A leucine sits just past the end of a strand on our target, offering a binder both a greasy side chain to pack against and a backbone to hydrogen-bond with. The target is a DUF4154 domain-containing protein from Acinetobacter.

Here is its sequence: MVHIFFKKLYRFLWVLPLVYSSNLFAYTSHNIYTTTLSILSYVKWNTTTPNLCVVDNAAVANQFQQVSKQLKYPYVISSIKLESFTSNNCSAIFFSHTPIATQQQFLNRYSILSFSMNNKDCELGSAFCLVSKLNGDTSFKINLDALTRARVHVDPRVLLLAKNVENDE

And here is our starting minibinder, 80 residues long: SKTIGGVELSDNVDTENSAVKRLLKWDRWEAKYDPNLGLRLTKLADKIYRLDVSDKSRPDEPPDIMIFEFSDSLVIEDIQ

Predicted starting complex, target first:
């Protein structure tokens, strides 16, 4: 179901009243927030309320909160200082502007699923590195070593999200 | 061709390649195995691969296709 969710979205419109149909389609765009939250939906979480911890950026955390609520994802979104990190409080971590060397040092010490929007080469540090295209859409790169070190279960169908961005153009 | 971890491999895919092994050991989907999921991995060129994802319950639909590159650091990049 998750692997074909976007291709099957129009089928769900048959079953539901049209009261809020237009709102359900409003978030087919592929920005940083929708892309990250979609990737999170491919993870087998051991909690019903996974917490995405956004490092040192309350504005980005607020955007994640708004988009997650609108798309009805179950995630808790927290803004944290990196020095305040505890593995008990975060299911995943998001770096918006933390230096790449700091991302790498942190992720060498802690096993956690990681996202970065300032690490476009994705050779060091984070497992998923978001890349904004000129057309405003978002793609991503995956560092397989970093993903393995995160020790989380991610459905490999997540690879198709990059292709779905191309198909939507 | 052969199948490893539910993924069909073209004959030129080196199953001893470290990036290929890591991708195929992505075994978390086995707990969520979908019997209608069709996966085929094809090597197109050095470090360049194609993954076909199909729904066997709907054989008239073309597969979803991703073309990607393994870098020296095992980074997967969509290169179209």

Every structure and binding effect that follows is calculated, and only experiments could confirm them.

That leucine is the target's L144. The binder's helix reaches it with R22 and W26, while the binder's last strand pairs with the target's backbone at I142 and L144. Each design is made from the best so far, which we call the reference, and compared with it.

We begin with L37->W, which is predicted to bind worse. In the binder's third strand, the leucine rests against the target's R157. With tryptophan there, the complex cannot be modelled reliably, so we can only suspect that the ring is too bulky.

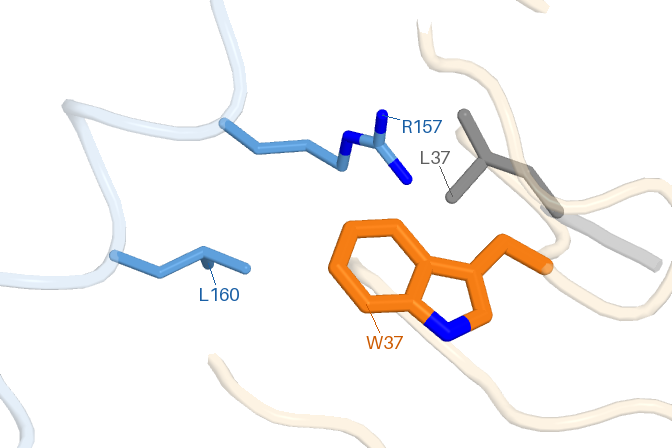
L37->W beside target R157 and L160, with the old side chain in gray, the new one in orange and target residues in blue. Here and below, any dashes link polar atoms that lie close in one sampled model; the description keeps to bonds found in a majority of the models.

I76->F comes out behind in the prediction. I76, in the last strand, makes a backbone hydrogen bond with target I142 and tucks against L144 and L159. The variant has no dependable placement; perhaps a rigid ring fits poorly between those leucines.

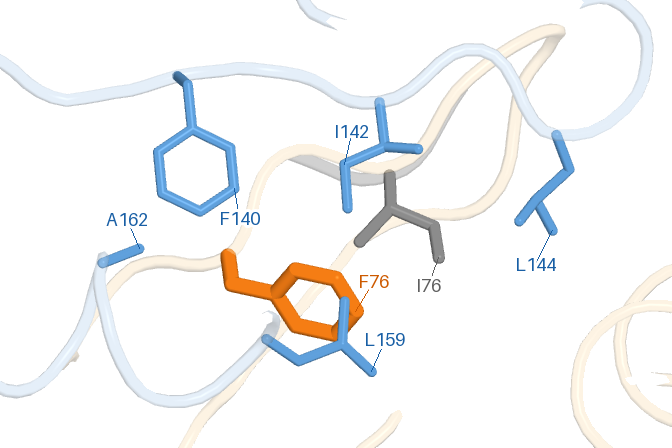
I76->F overlaid on the earlier pose, among target F140, I142, L144 and L159.

At the same position, I76->S is expected to reduce affinity sharply. Again the binding geometry is uncertain, but a small, polar serine would presumably leave the two target leucines poorly covered.

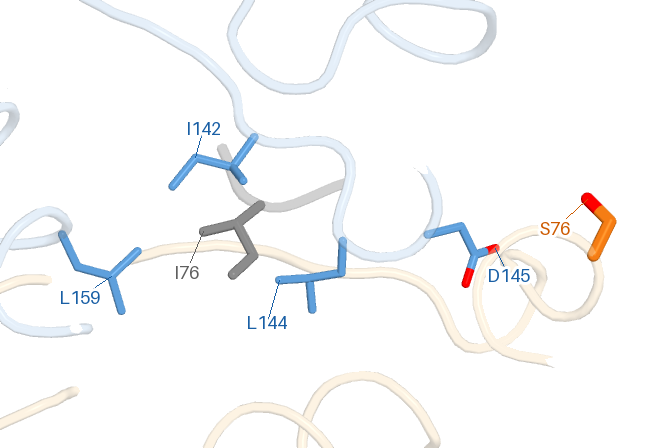
I76->S overlaid on the earlier pose, near target I142, L144 and L159.

Together, A19->L and R28->N are predicted to weaken binding. Both lie in the helix, where A19 grazes target L144 and R28 leans on target H153 and hydrogen-bonds to it. No trustworthy arrangement emerges for this design, and we cannot tell which change is responsible.

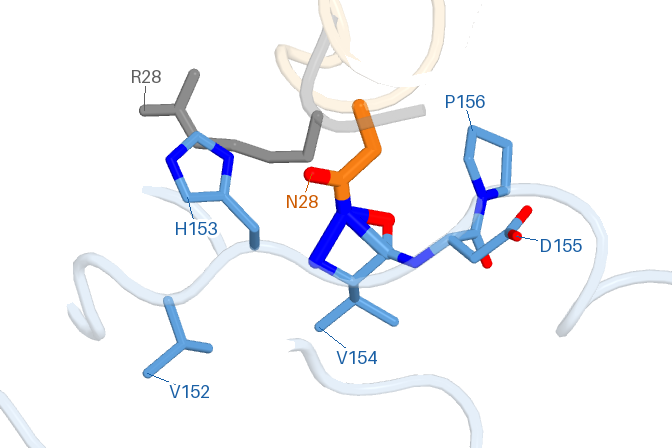
R28->N beside the target stretch from V152 to P156.

With M66->V, the design comes out far ahead in the prediction. The methionine, in the fifth strand, touches target L159; the valine touches L160 and K163 as well. The binder shifts, bringing its W26 onto target I142, its W29 onto K44 and its I65 into a backbone hydrogen bond with K163, although W26 loses its bond to the V154 backbone. A short, branched side chain suits a strand and may let the sheet sit closer. This becomes the reference.

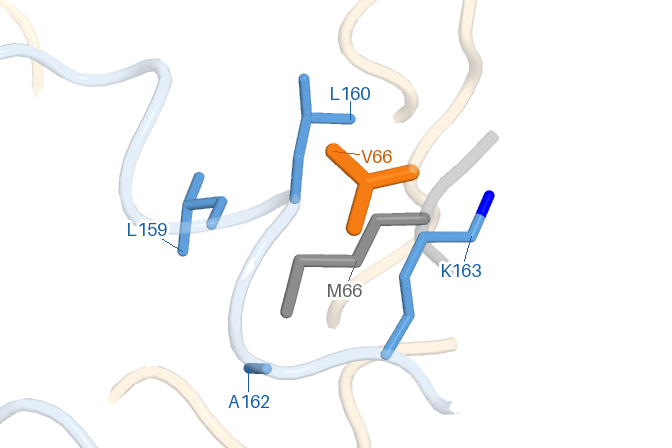
M66->V with target L159, L160, A162 and K163.

Next come R28->I and E77->V, a pair predicted to diminish binding. Position 28 now has no lasting contact with either side chain. In the last strand, E77 gives up its salt bridge to target K141, and the valine instead pairs with the F140 backbone and touches F140 and A162 as the binder moves. The lost charge pair may matter, but this design does not isolate it.

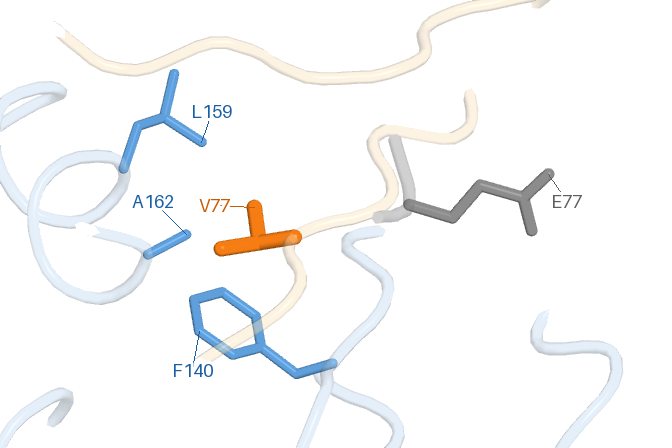
E77->V near target F140, L159 and A162, with the old binder overlaid on the new pose.

Combining R28->A with V75->Y is predicted to make binding much worse. Position 28 stays out of steady contact. V75, in the last strand, nestles among target C122, E123, K141 and N143, whereas tyrosine keeps only K141 and the binder shifts. The ring plausibly outgrows that niche, though the two changes cannot be separated.

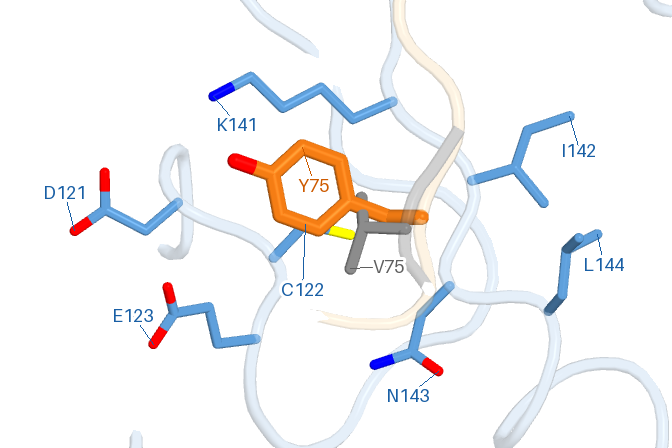
V75->Y among target C122, E123, K141 and N143.

F68->W is expected to reduce affinity greatly. The fifth-strand phenylalanine touches target L159. Tryptophan adds F140, I142 and A162, plus a hydrogen bond to the L159 backbone. But look at the helix: the binder moves, and its W26 leaves target I142, P156 and V158. The local gains seem to come at the expense of packing elsewhere.

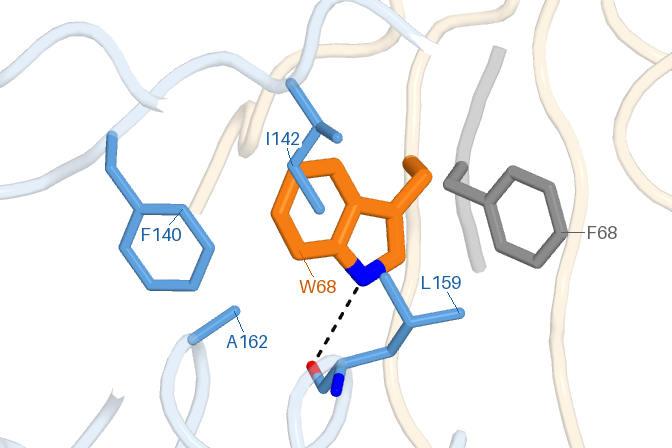
F68->W with target F140, I142, L159 and A162.

Going smaller, F68->L comes out behind in the prediction. Leucine still meets target L159, but the binder shifts, separating its W26 from target V158 and its V66 from K163. Since both replacements move the binder, phenylalanine may help set how it sits.

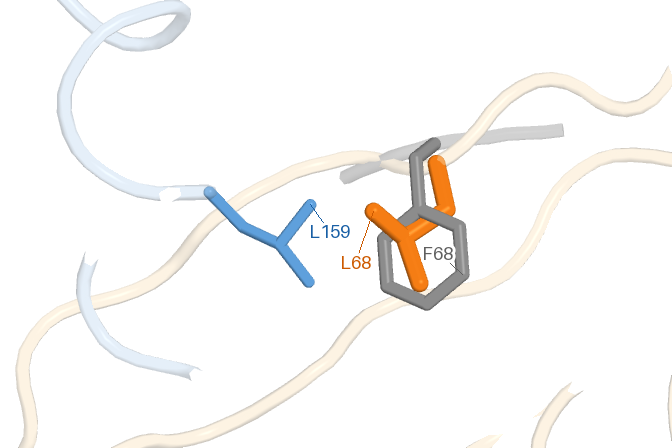
F68->L next to target L159.

R28->E leaves predicted binding about the same. Neither side chain holds on to the target, which may be why reversing the charge is tolerated. The binder does resettle: its L23 gains packing against target L144 while its R22 loses it.

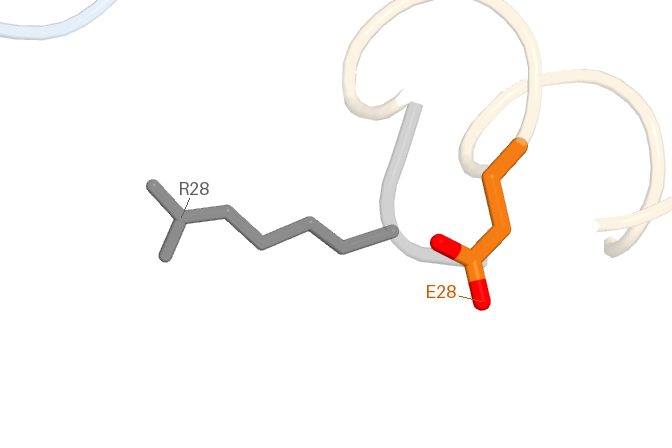
R28->E with the old binder overlaid on the new pose and no target residue near enough to draw.

I76->L is predicted to weaken binding. The backbone bond to target I142 survives, as does contact with L144, but the side chain trades L159 for I142. In the shifted complex, binder I65 and V66 also let go of target K163. Leucine is just as large and similarly greasy, so shape appears to count here.

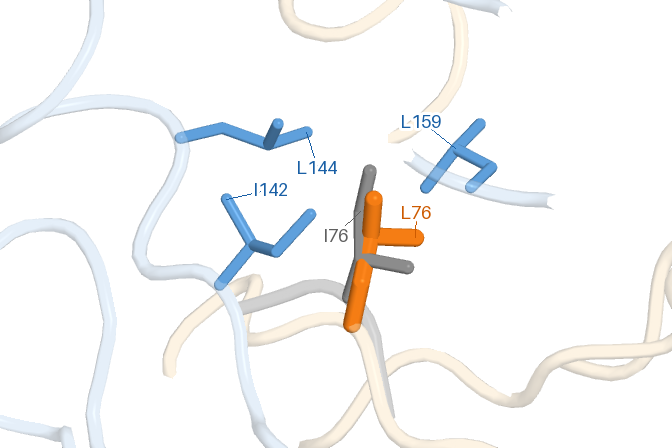
I76->L with target I142, L144 and L159.

V53->I is expected to enhance affinity. In the fourth strand, both side chains lie against target R157 and L160, and the extra carbon may fill that space more snugly. Elsewhere, binder W26 regains its hydrogen bond to the target's V154 backbone and binder L39 meets P156, while some packing, including binder F68 on L159, is lost. We carry this forward, alongside V66, as the reference.

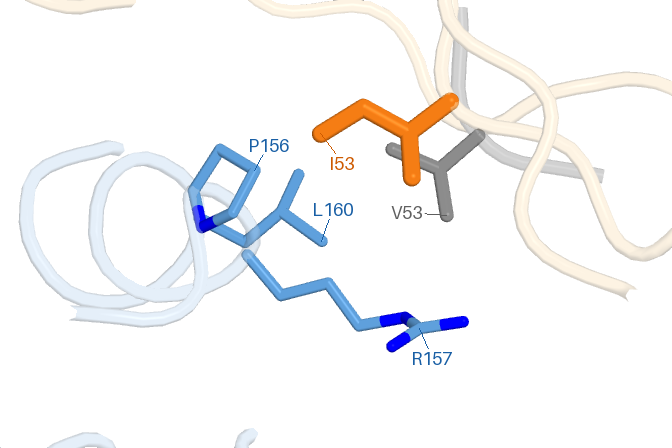
V53->I beside target P156, R157 and L160.

For E30->A, the prediction is essentially level. This helix glutamate only brushes target H153 and V154. Alanine picks up target P156 just as binder L39 loses it, which may amount to an even trade. The reference keeps E30.

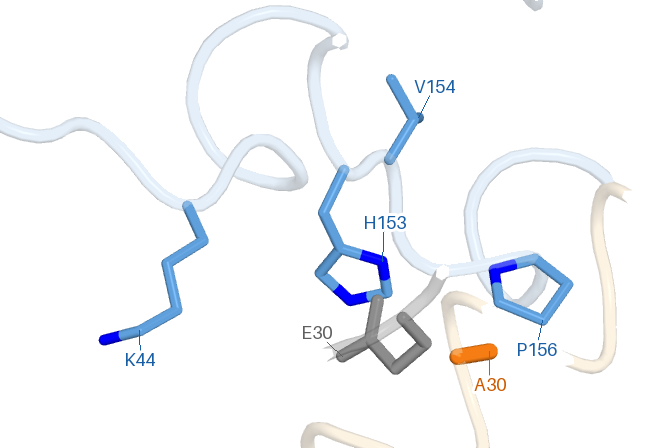
E30->A near target K44, H153, V154 and P156.

K32->D with E77->T makes little difference to expected affinity. Helix position 32 has no stable contact before or after. Threonine at 77 still lies against target K141 without the salt bridge, suggesting that the charge pair is dispensable, at least in this combination. Neither change is kept.

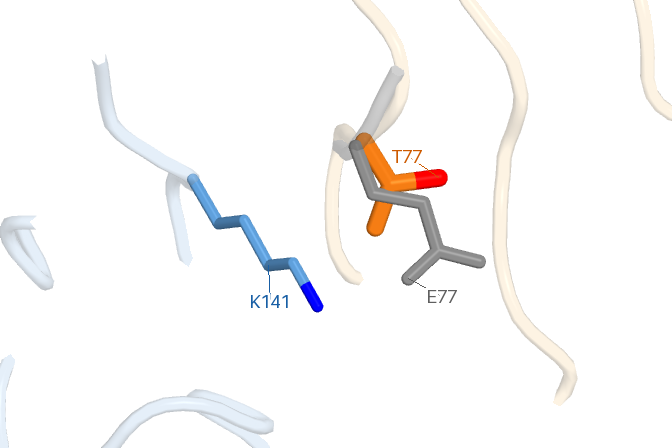
E77->T beside target K141.

D27->Y and L74->A together are predicted to boost binding. Helix position 27 makes no steady contact either way. In the last strand, L74 by now only skims the target, whereas alanine makes a backbone hydrogen bond with L144. Binder W29 gains hydrogen bonds to target H153 and the V152 backbone, while W26 releases V154 and V158. A smaller side chain may ease strand pairing, but the credit belongs to the pair, and both enter the reference.

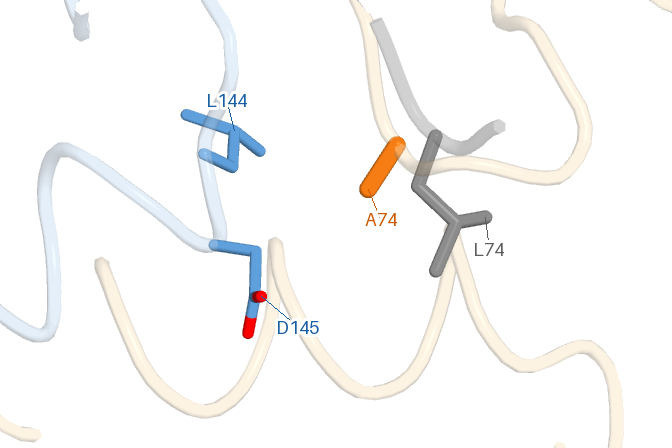
L74->A with target L144 and D145.

D55->S comes out about even in the prediction. Aspartate and serine alike, in the fourth strand, scarcely reach target R157, so there is probably little to gain or lose. The reference stands.

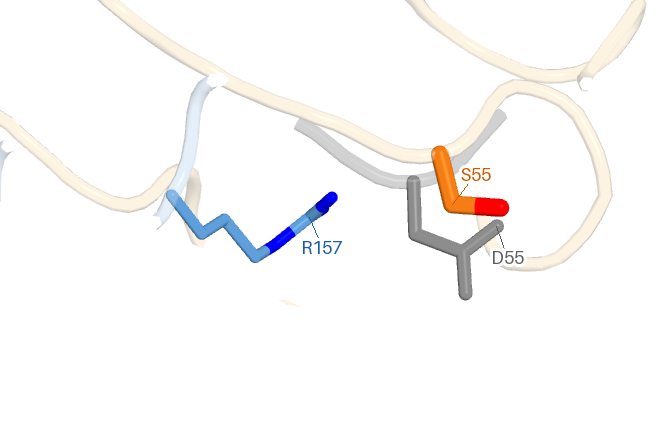
D55->S near target R157.

Our best design therefore carries D27->Y, V53->I, M66->V and L74->A. It is predicted to bind far better than the start, and its interface is modelled with confidence.

Its sequence is: SKTIGGVELSDNVDTENSAVKRLLKWYRWEAKYDPNLGLRLTKLADKIYRLDISDKSRPDEPPDIVIFEFSDSAVIEDIQ

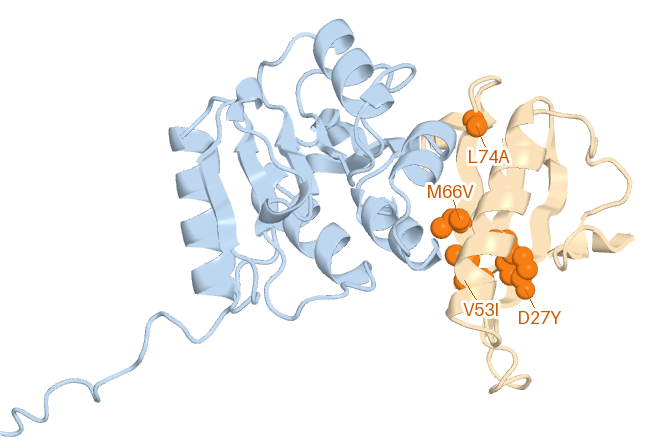
The final complex, with the target in pale blue, the binder in pale orange and side chains that differ from the start as orange spheres.

So what does this target want? The predictions favor a binder strand that pairs with the target's backbone at I142 and L144, with a compact valine at 75 and an isoleucine at 76 spanning target L144 and L159. Alanine at 74 is favored in company with tyrosine at 27. Against the target's P156 to K163 stretch, they favor branched hydrophobic side chains, valine at 66 and isoleucine at 53. The binder's helix completes the modelled interface, with R22 forming a salt bridge to target D145, W26 covering L144, L147 and P156, and W29 engaging H153.

The predictions argue against large rings at binder positions 37 and 76, and probably 75, against serine or even leucine at 76, and against swapping F68 for tryptophan or leucine. They are largely indifferent to the charges at 28, 30 and 55. Above all, they favor side chains that fit their own space without unseating the rest of the binder.